# Substitutions at a modelled antibody interface with a bacterial DUF5615 domain-containing protein

The target was a DUF5615 domain-containing protein from Bacteria, with this sequence: MKLLFDHNLSPRLVERLVDLYPNSNHLYLMGLDQASDQVIWETAKLQDYLIVTKDSDFNELLILKGFPPKIIWIRLGNCTTKAIESLLRDNYEIILTFLQNNVMRIIALS

The starting antibody, its heavy and light variable domains each numbered sequentially from their first residue, was: VH: QVQLQQSGPGLVKPSQTLSLTCAISGDSVSNTRNLWNWIRQSPSRGLEWLGRIFYPVGWYNDYALSVKSRITINPDTSKNQFSLQLNSVTPEDTAVYYCARRSNQYSPGTDIWGQGTLVTVSS VL: DIQMTQSPSSLSASVGDRVTITCRASQTVDYLLAWYQQKPGKAPKLLIYAADNLQSGVPSRFSGSGSGTDFTLTISSLQPEDFATYYCQQYYGLYTFGQGTKVEIK

Folding the sequences together gives this model.
């Protein structure tokens, strides 16, 4: 599973989660910090990423275009990078099942 | 090993266009892993990033605000190169120009640099 | 643009000294901070990426620390080959470099 972290999440998550989520990336590492949500969406589609975000910004694109890419929506509110890391580790098997589902487009984690 | 080889004239007259080329060996200019940069260095301004080109889902450019109105960076996939054009140059554009690669992985830094080209803007 | 301010602008030190160079960003750059060494007539050489990760082939006497806006490069025991100018660079936004720190060996 390859994750693409939104600008509201720390780039450090890529390194911290390499054991479970190898080949993950972050918008700032990819040089997409100035890119539109449309470009980010198409990049995730083409390069086979799951988008991880704290915001609802991609929900509109998901409705219009469907999946791929699928979305992992972080619903922790104001939280630390360690809390987000723990959430993604604790929910690894649920996320794997979600990825394999042919109908589900978004999963909310909290 | 990835290597970068620069070419282009070292002397440009004021108001003309500065034009440089960076040839890539050991990787593709269209490899989605890499960002291809132009950086210059002068005694008065130090190191100054000018812009980049890369291929996340098609060709994408970002330019430094200070040069955005005058700069163009283009790929040439057939020659495996990328270029710099800087229009309407003045003596303030005199610098050593570098092309450089950055990886888009979690271990990025600008790790591969061309040899540098001194460009003098003088009448 | 994110401004990067290095301190000091220059320093002189003896072989074996501990040298510390600081870099301050005008806004957060998280951990997306690199350090470079440059010797006269050469391109910059990457030393540290992601604030504290040592680039392959760089001696272990070099280390980086910090996050957010305040960063430090440390040379634990200065060697004669460490005479150079050092630059910080953020890659959180559109890239910017610090103005450089010249390290001279006494």
């Amino acid at each position: 599973m390859k994750l693409l972290f939104d600008h509201n999440l720390s780039p450090r998550l890529v390194e911290r989660l390499v054991d479970l989520y190898p080949n993950s990336n972050h918008l700032y590492l990819m040089g997409l910090d100035q890119a539109s949500d449309q470009v980010i969406w198409e990049t995730a589609k083409l390069q086979d990423y799951l988008i991880v975000t704290k915001d609802s910004d991609f929900n509109e694109l998901l409705i219009l275009k469907g999946f791929p890419p699928k979305i992992i929506w972080i619903r922790l509110g104001n939280c630390t990078t360690k809390a987000i890391e723990s959430l993604l580790r604790d929910n690894y098997e649920i996320i794997l099942t979600f990825l394999q589902n042919n109908v589900m487009r978004i999963i909310a984690l909290s | 090993q990835v290597q970068l080889q620069q070419s282009g004239p070292g002397l440009v007259k004021p108001s003309q266009t500065l034009s440089l080329t960076c040839a890539i060996s050991g990787d593709s200019v269209s490899n989605t892993r890499n960002l291809w940069n132009w950086i210059r260095q002068s005694p008065s301004r130090g190191l100054e990033w000018l812009g980049r080109i890369f291929y996340p889902v098609g060709w994408y450019n970002d330019y430094a605000l200070s040069v955005k109105s005058r700069i163009t960076i283009n790929p040439d996939t057939s020659k495996n190169q990328f270029s710099l054009q800087l229009n309407s140059v003045t003596p303030e554009d005199t610098a050593v120009y570098y092309c450089a690669r950055r990886s888009n992985q979690y271990s990025p830094g600008t790790d591969i640099w061309g040899q540098g080209t001194l460009v003098t803007v003088s009448s | 643009d994110i401004q990067m301010t290095q301190s000091p602008s220059s320093l002189s030190a003896s072989v074996g000294d501990r040298v510390t160079i600081t870099c301050r960003a005008s806004q957060t750059v998280d951990y997306l901070l690199a350090w470079y060494q440059q010797k006269p007539g050469k391109a910059p050489k990457l030393l540290i990426y992601a604030a504290d990760n040592l680039q392959s082939g760089v001696p272990s006497r070099f280390s980086g620390s910090g996050s957010g806006t305040d960063f430090t490069l440390t040379i634990s025991s200065l060697q004669p080959e460490d005479f150079a100018t050092y630059y910080c660079q953020q890659y959180y936004g559109l890239y910017t470099f610090g103005q450089g720190t010249k390290v001279e060996i006494k």

Both the structures and the binding outcomes below were computed from models of the antibody–target complex; none was measured.

## CDR-H1, CDR-H2 and the tip of CDR-H3

The first mutant combined heavy N34D in CDR-H1 with heavy Y60M in CDR-H2. Heavy Asn34 had no steady contact with the target, while heavy Tyr60 packed against target Val39. The modelled interface improved, and this mutant became the incumbent. Heavy Met60 now lay against target Leu32, and heavy Asp34 still touched nothing steadily. Heavy Arg52 lost its salt bridge to target Asp33 and its hydrogen bond to the backbone of target Gly31, and heavy Phe54 lost its packing on Leu32. Methionine's flexible, nonpolar chain probably suited Leu32, but the contacts did not clearly explain the gain, nor could it be assigned to either substitution.

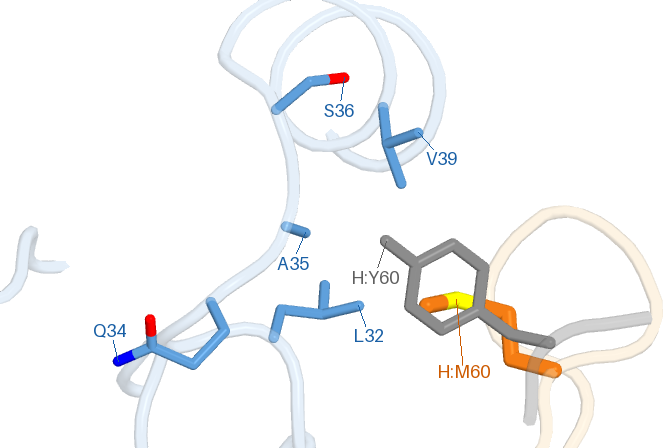
Close-up of heavy Y60M near target Leu32 and Val39, with the old side chain in gray, the new one in orange and the target's residues in blue. The close-ups each come from a single predicted structure, whose polar contacts are dashed; a bond that most other predictions lack is treated as absent in the text.

Heavy S107L was then made alone, in CDR-H3, where heavy Ser107 had no steady target contact. Predicted affinity was higher, and the mutant replaced the incumbent. Heavy Leu107 gained no steady contact of its own. Nearby, light Tyr91 came to pack on target Leu29, while heavy Arg102 lost its side-chain hydrogen bond to that residue's backbone. The benefit belonged to this one substitution, perhaps because a nonpolar side chain suited the surroundings better than serine's hydroxyl.

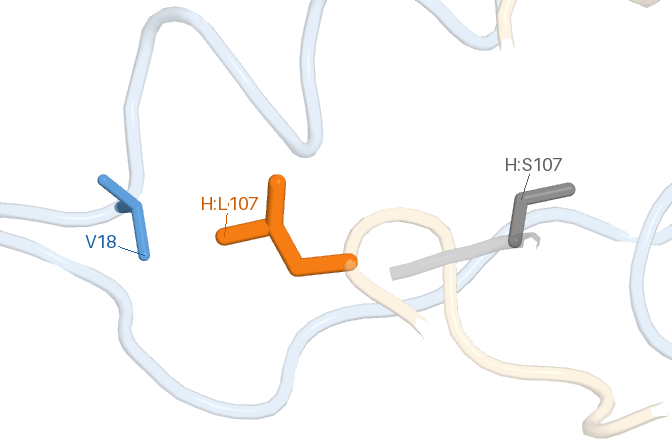
Close-up of heavy S107L near target Val18, with the old binder laid onto the new pose.

## The CDR-H2 patch and its CDR-L2 partner

The next mutant paired heavy V57L with light D52L. In the incumbent, heavy Val57 packed against target Glu42, Thr43 and Leu46, and light Asp52 made only marginal contact with target Arg12. The pair was predicted to diminish binding greatly, so the incumbent stood. Heavy Leu57 kept Glu42 and Leu46 but lost Thr43; light Leu52 remained at the margin of Arg12. Heavy Arg102 and Asn104 gained contacts with target Leu29, while light Tyr91 lost its own. Removing a negative charge near Arg12 may have hurt, though the two substitutions could not be separated.

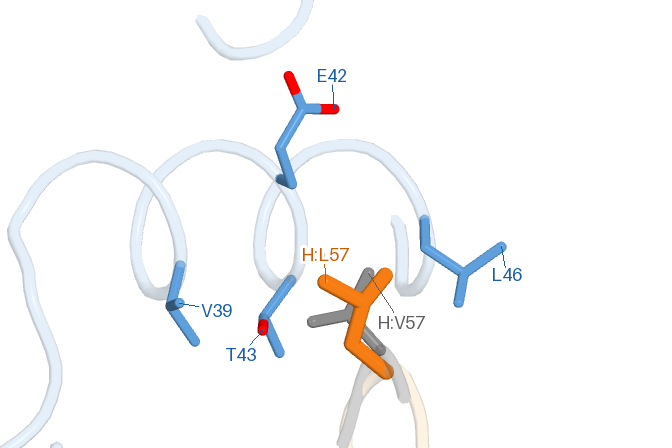
Close-up of heavy V57L with target Val39, Glu42, Thr43 and Leu46.

Three substitutions followed together: heavy P56V, heavy V57A and light D52V. Heavy Pro56 packed on target Leu32 and its backbone hydrogen-bonded to target Gln47; the other two positions had the contacts just described. The modelled interface deteriorated severely, and the incumbent was kept. The binder could not be placed reliably, so no new contacts could be read. Alanine's smaller nonpolar surface at heavy 57 may have contributed, but the loss was shared among three changes.

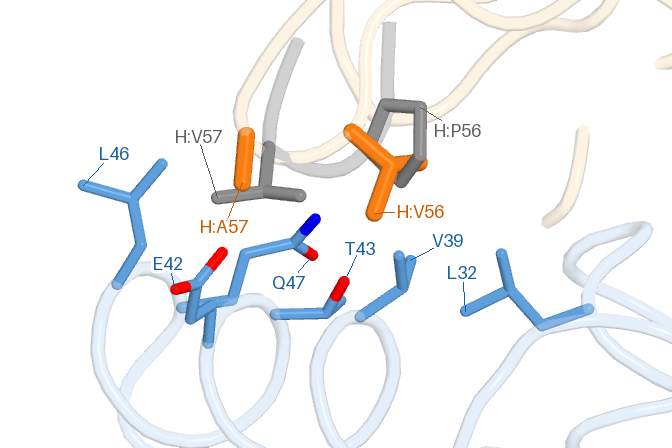
Close-up of heavy P56V and V57A, laid onto the earlier design's pose, with target Leu32, Val39, Glu42, Thr43, Leu46 and Gln47.

## CDR-H3 and the light-chain loops

Heavy N104W was tried with light Y31D. The backbone of heavy Asn104 hydrogen-bonded to target Asn25 while its side chain packed on target Met30; light Tyr31 both packed on and hydrogen-bonded to target Arg12. Affinity was expected to fall sharply, and the incumbent remained. The computed placement was again too uncertain to give contacts. Tryptophan's much greater bulk at heavy 104 may have been hard to fit, but light Y31D could not be excluded as a cause.

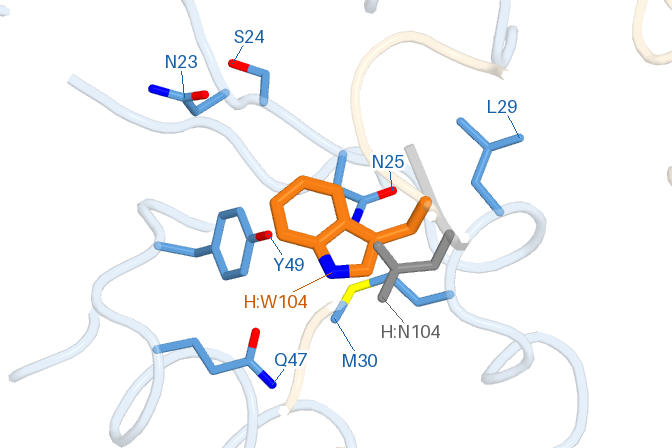
Close-up of heavy N104W with target Asn23, Ser24, Asn25, Leu29, Met30, Gln47 and Tyr49.

The following mutant carried heavy F54L and heavy N104H. Heavy Phe54 packed on target Gly31, and heavy Asn104 held Asn25 and Met30 as before. Predicted affinity was far lower, leaving the incumbent in place. Heavy Leu54 still packed on Gly31, and heavy His104 hydrogen-bonded to Asn25 and packed on Leu29 and Met30. Heavy Leu35 and Arg52 also gained contacts, whereas heavy Val57 lost Thr43, light Tyr91 lost Leu29 and light Tyr92 lost a hydrogen bond to target Tyr28. These mixed changes did not explain so large a drop.

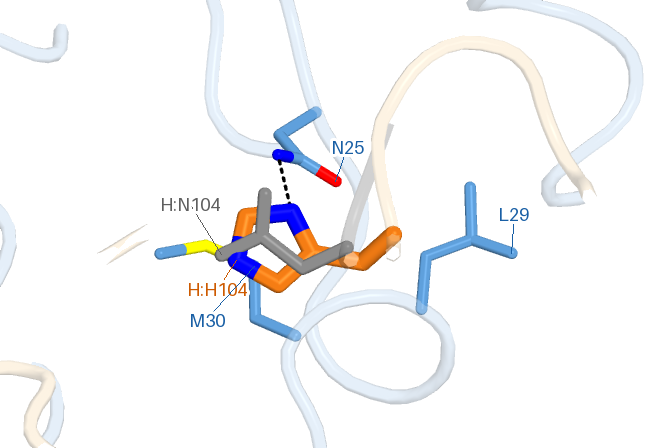
Close-up of heavy N104H with target Asn25, Leu29 and Met30.

Heavy T110I was next combined with light Y31I and light Y92F. Heavy Thr110 had no steady contact; light Tyr31 packed on and hydrogen-bonded to target Arg12, and light Tyr92 did the same with target Tyr28. The combination was predicted to boost binding and became the incumbent. Light Ile31 and Phe92 kept the packing without the hydrogen bonds. Heavy Arg102 regained its hydrogen bond to the Leu29 backbone and its packing there, and heavy Leu107 now packed on target Val14, although light Leu32 lost Tyr28. Nonpolar packing apparently compensated for the missing hydroxyls, but no single substitution could claim the gain.

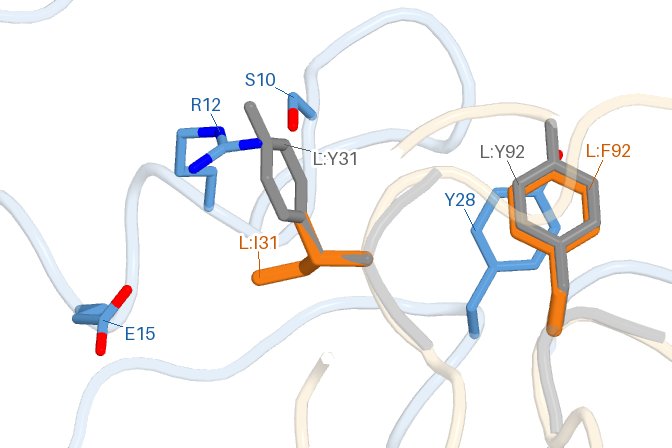
Close-up of light Y31I and Y92F with target Ser10, Arg12, Glu15 and Tyr28.

Heavy L107H and light I31H came together. In the new incumbent, heavy Leu107 packed on target Val14, Glu15 and Leu29, and light Ile31 on target Arg12. Binding was predicted to diminish greatly, and the pair was not carried forward. Heavy His107 had no steady contact, light His31 packed on target Pro11 and Arg12, and heavy Arg102 lost its packing on Leu29. Polar histidine was probably a poorer match than leucine for Val14 and Leu29, though the light-chain change may have contributed.

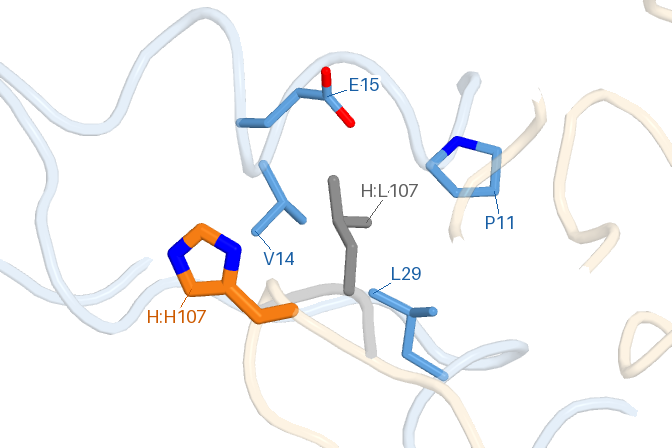
Close-up of heavy L107H with target Pro11, Val14, Glu15 and Leu29.

Another mutant joined heavy P56N, heavy R102E and light Y91L. Heavy Pro56 packed on target Leu32 with a backbone hydrogen bond to Gln47; heavy Arg102 and light Tyr91 both packed on Leu29, the arginine side chain also hydrogen-bonding to its backbone. The modelled interface worsened drastically, so the incumbent persisted. No dependable arrangement emerged from which to read contacts. Reversing the charge at heavy 102 may have disturbed the Leu29 site, but any of the three could have been responsible.

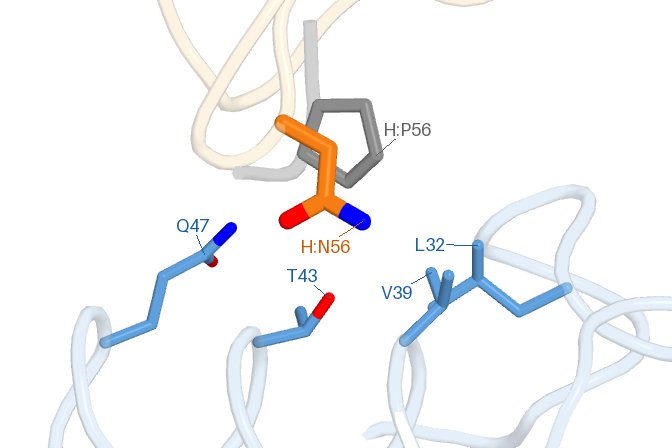
Close-up of heavy P56N, laid onto the earlier design's pose, with target Leu32, Val39, Thr43 and Gln47.

## Heavy 57 and the CDR-L1/L2 edge

Heavy V57Y was paired with light N53K. Heavy Val57 still packed on target Glu42, Thr43 and Leu46, and light Asn53 hydrogen-bonded to target Glu15. Predicted affinity was lower, and the incumbent stayed. Heavy Tyr57 kept Glu42 and Thr43 but lost Leu46. Light Lys53 formed a salt bridge with Glu15, and heavy Asn104 gained a hydrogen bond to Asn25. The new charge pairing evidently did not offset the pair's overall cost, to which the lost Leu46 contact may have contributed.

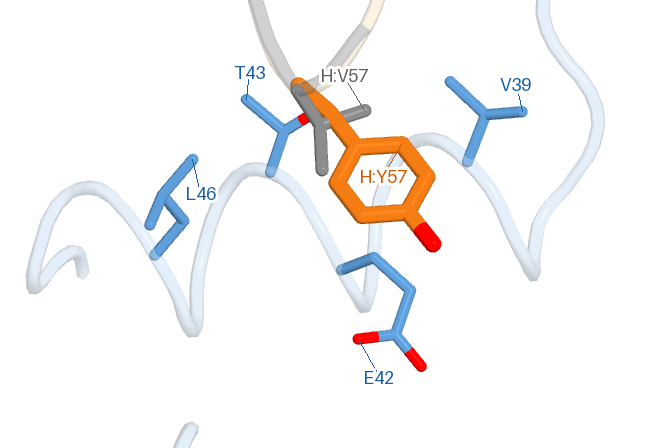
Close-up of heavy V57Y with target Val39, Glu42, Thr43 and Leu46.

Light D30Q and light I31W changed neighbouring CDR-L1 residues. Light Asp30 hydrogen-bonded to target Ser10 and packed on Pro11, while light Ile31 packed on Arg12. The pair was expected to reduce affinity severely and was set aside. Its position on the target was not confidently resolved. Tryptophan is much larger than isoleucine and may have crowded this edge, but the loss of aspartate's charge was an equally open explanation.

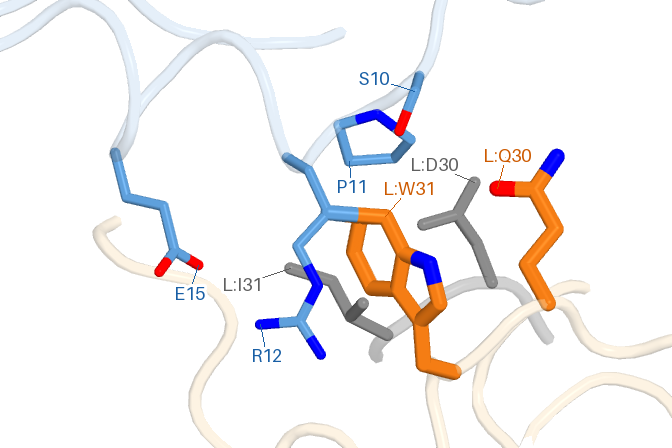
Close-up of light D30Q and I31W with target Ser10, Pro11, Arg12 and Glu15.

## CDR-H1 and the centre of CDR-H3

Heavy L35A was tested alone. Heavy Leu35 sat at the edge of contact with target Leu29, Met30 and Gly31. The modelled interface deteriorated plainly, and the incumbent held. Heavy Ala35 no longer reached the target steadily; heavy Val57 lost Thr43 and heavy Arg102 lost its packing on Leu29. Alanine's smaller side chain probably left this site underfilled, so even a marginal contact appeared to matter.

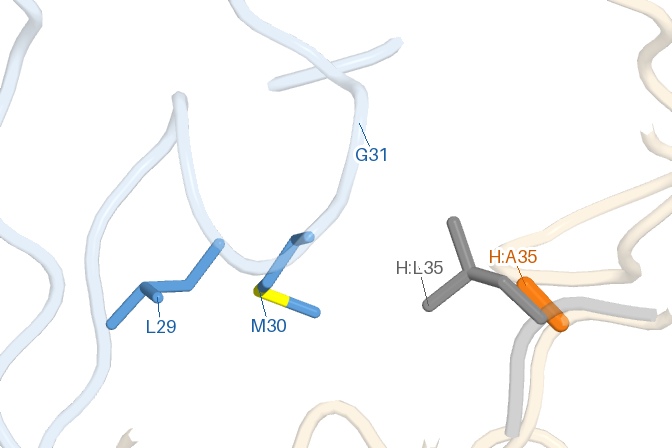
Close-up of heavy L35A with target Leu29, Met30 and Gly31.

Heavy M60I, heavy N104M and heavy Y106L were then combined. Heavy Met60 packed on target Leu32, heavy Asn104 contacted Asn25 and Met30, and heavy Tyr106 packed on Val14, Glu15 and Val18. Binding was predicted to weaken, and the incumbent was retained. Heavy Met104 preserved both contacts, but heavy Ile60 and Leu106 were left with only marginal ones. Heavy Leu107 exchanged Val14 for Pro11. Losing tyrosine's broad aromatic surface may have mattered, although the effect was not isolated.

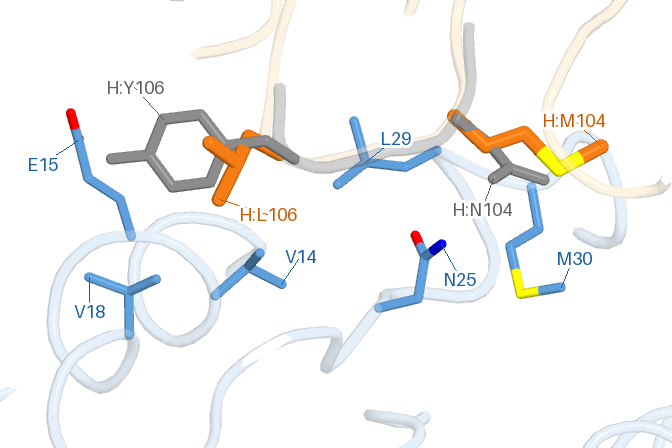
Close-up of heavy N104M and Y106L with target Val14, Glu15, Val18, Asn25, Leu29 and Met30.

Heavy R102M, heavy N104S and light N53E formed the next mutant. Heavy Arg102 held Leu29 by packing and a hydrogen bond to its backbone, heavy Asn104 contacted Asn25 and Met30, and light Asn53 hydrogen-bonded to Glu15. Predicted affinity dropped steeply, and the incumbent was unchanged. Heavy Met102 lost steady contact; heavy Ser104 hydrogen-bonded to Asn25 and packed on Leu29 and Met30. Heavy Tyr106 and Leu107 both lost Val14. Light Glu53 sat close to Glu15, where like charges probably repelled, but the share of each substitution was unknown.

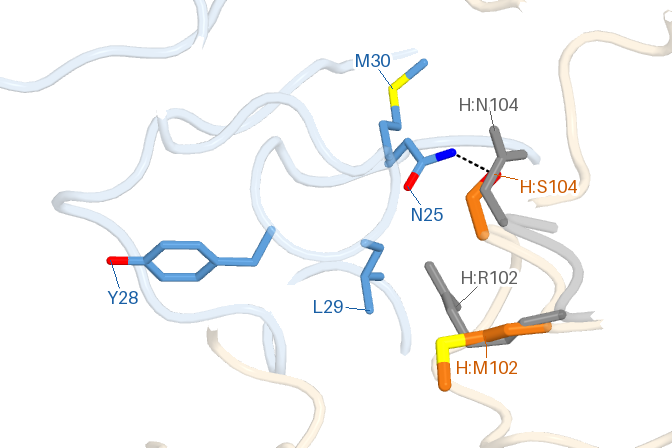
Close-up of heavy R102M and N104S with target Asn25, Tyr28, Leu29 and Met30.

## CDR-H2, CDR-H1 and CDR-L1 revisited

Heavy V57Q was joined by light I31M. The incumbent's valine packed on target Glu42, Thr43 and Leu46, and its isoleucine on Arg12. The mutant was predicted to bind less well and was not adopted. Heavy Gln57 touched Val39, Glu42 and Thr43 but not Leu46, while light Met31 packed on Pro11 and Arg12. Heavy Asn104 gained a hydrogen bond to Asn25, and heavy Tyr106 lost Val14. Glutamine's polarity may have suited Leu46 poorly, though light I31M remained a possible contributor.

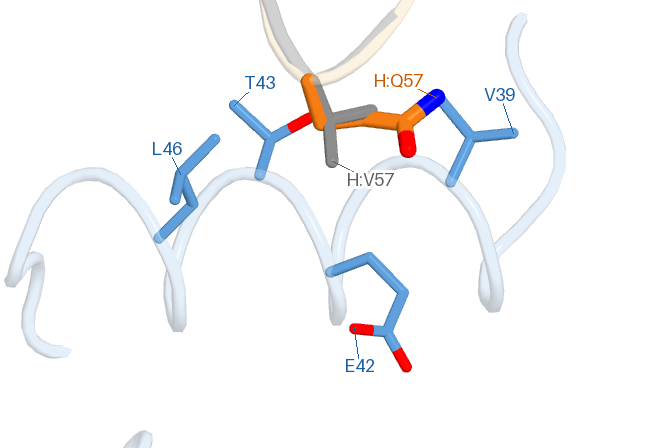
Close-up of heavy V57Q with target Val39, Glu42, Thr43 and Leu46.

Heavy L35I returned to CDR-H1 as a single substitution, at the leucine bordering target Leu29, Met30 and Gly31. Predicted affinity was essentially unchanged, and the incumbent was kept. Heavy Ile35 had the same marginal contacts, consistent with its similar size and nonpolar character.

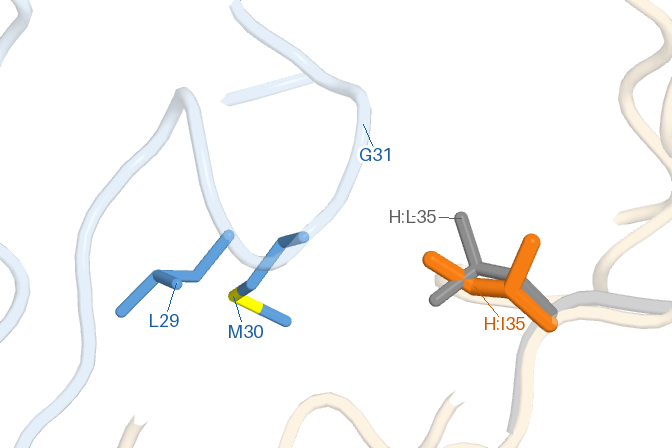
Close-up of heavy L35I with target Leu29, Met30 and Gly31.

Heavy V57I, heavy L107G and light I31G were made together. Heavy Val57 packed on Glu42, Thr43 and Leu46, heavy Leu107 on Val14, Glu15 and Leu29, and light Ile31 on Arg12. The modelled interface was far poorer, and the incumbent stood. Heavy Ile57 lost Thr43, heavy Gly107 had no steady contact, and light Gly31 was only marginally in touch with Arg12. Light Asp52 gained a salt bridge to Arg12, but light Asp30 lost its hydrogen bond to Ser10. The glycines, lacking side chains, probably removed useful packing, although V57I was not tested separately.

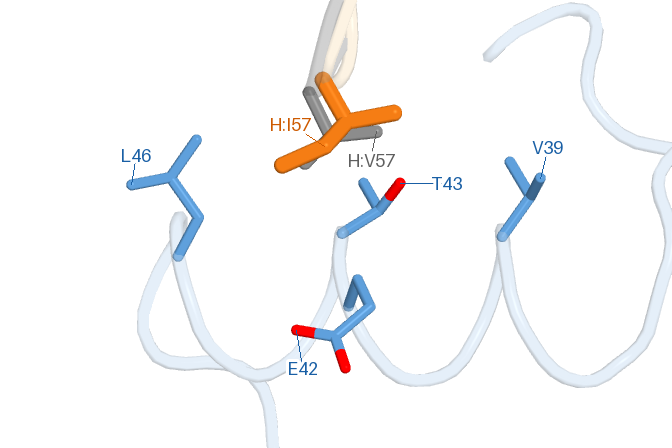
Close-up of heavy V57I with target Val39, Glu42, Thr43 and Leu46.

## The final interface

The best design overall was the mutant that introduced heavy T110I, light Y31I and light Y92F, which also retained heavy N34D, Y60M and S107L. Its predicted affinity was far higher than that of the starting antibody. Its sequence was: VH: QVQLQQSGPGLVKPSQTLSLTCAISGDSVSNTRDLWNWIRQSPSRGLEWLGRIFYPVGWMNDYALSVKSRITINPDTSKNQFSLQLNSVTPEDTAVYYCARRSNQYLPGIDIWGQGTLVTVSS VL: DIQMTQSPSSLSASVGDRVTITCRASQTVDILLAWYQQKPGKAPKLLIYAADNLQSGVPSRFSGSGSGTDFTLTISSLQPEDFATYYCQQYFGLYTFGQGTKVEIK

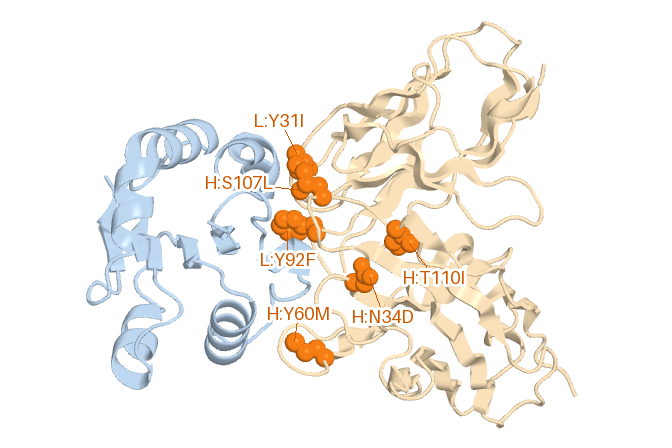
The whole final complex, with the target in pale blue, the binder in pale orange and the side chains that differ from the start as orange spheres.

## What this target wants from a binder

The predictions favored a nonpolar side chain at heavy 107, facing target Val14 and Leu29: leucine improved on serine by itself, while histidine and glycine appeared only in losing combinations. At heavy 35, leucine and isoleucine were interchangeable, but alanine was too small.

Other preferences were less certain because substitutions came together. Heavy Val57 seemed well matched to Glu42, Thr43 and Leu46; mutants with leucine, alanine, tyrosine, glutamine or isoleucine there all fared worse. Heavy Asn104, beside Asn25 and Met30, was likewise best left alone, as was heavy Arg102 at Leu29. Heavy Pro56, Phe54 and Tyr106 also had no successful replacement.

On the light chain, the predictions favored isoleucine at 31 against Arg12 and phenylalanine at 92 against Tyr28, both within one improving combination. Asp30 and Asp52 were worth keeping near Ser10 and Arg12, respectively. Asn53 suited Glu15: a negative charge there risked repulsion, and even a lysine salt bridge came with a poorer result. Tryptophan at heavy 104 or light 31, and glycine at heavy 107 or light 31, were best avoided, with the caution that none of these was tested alone.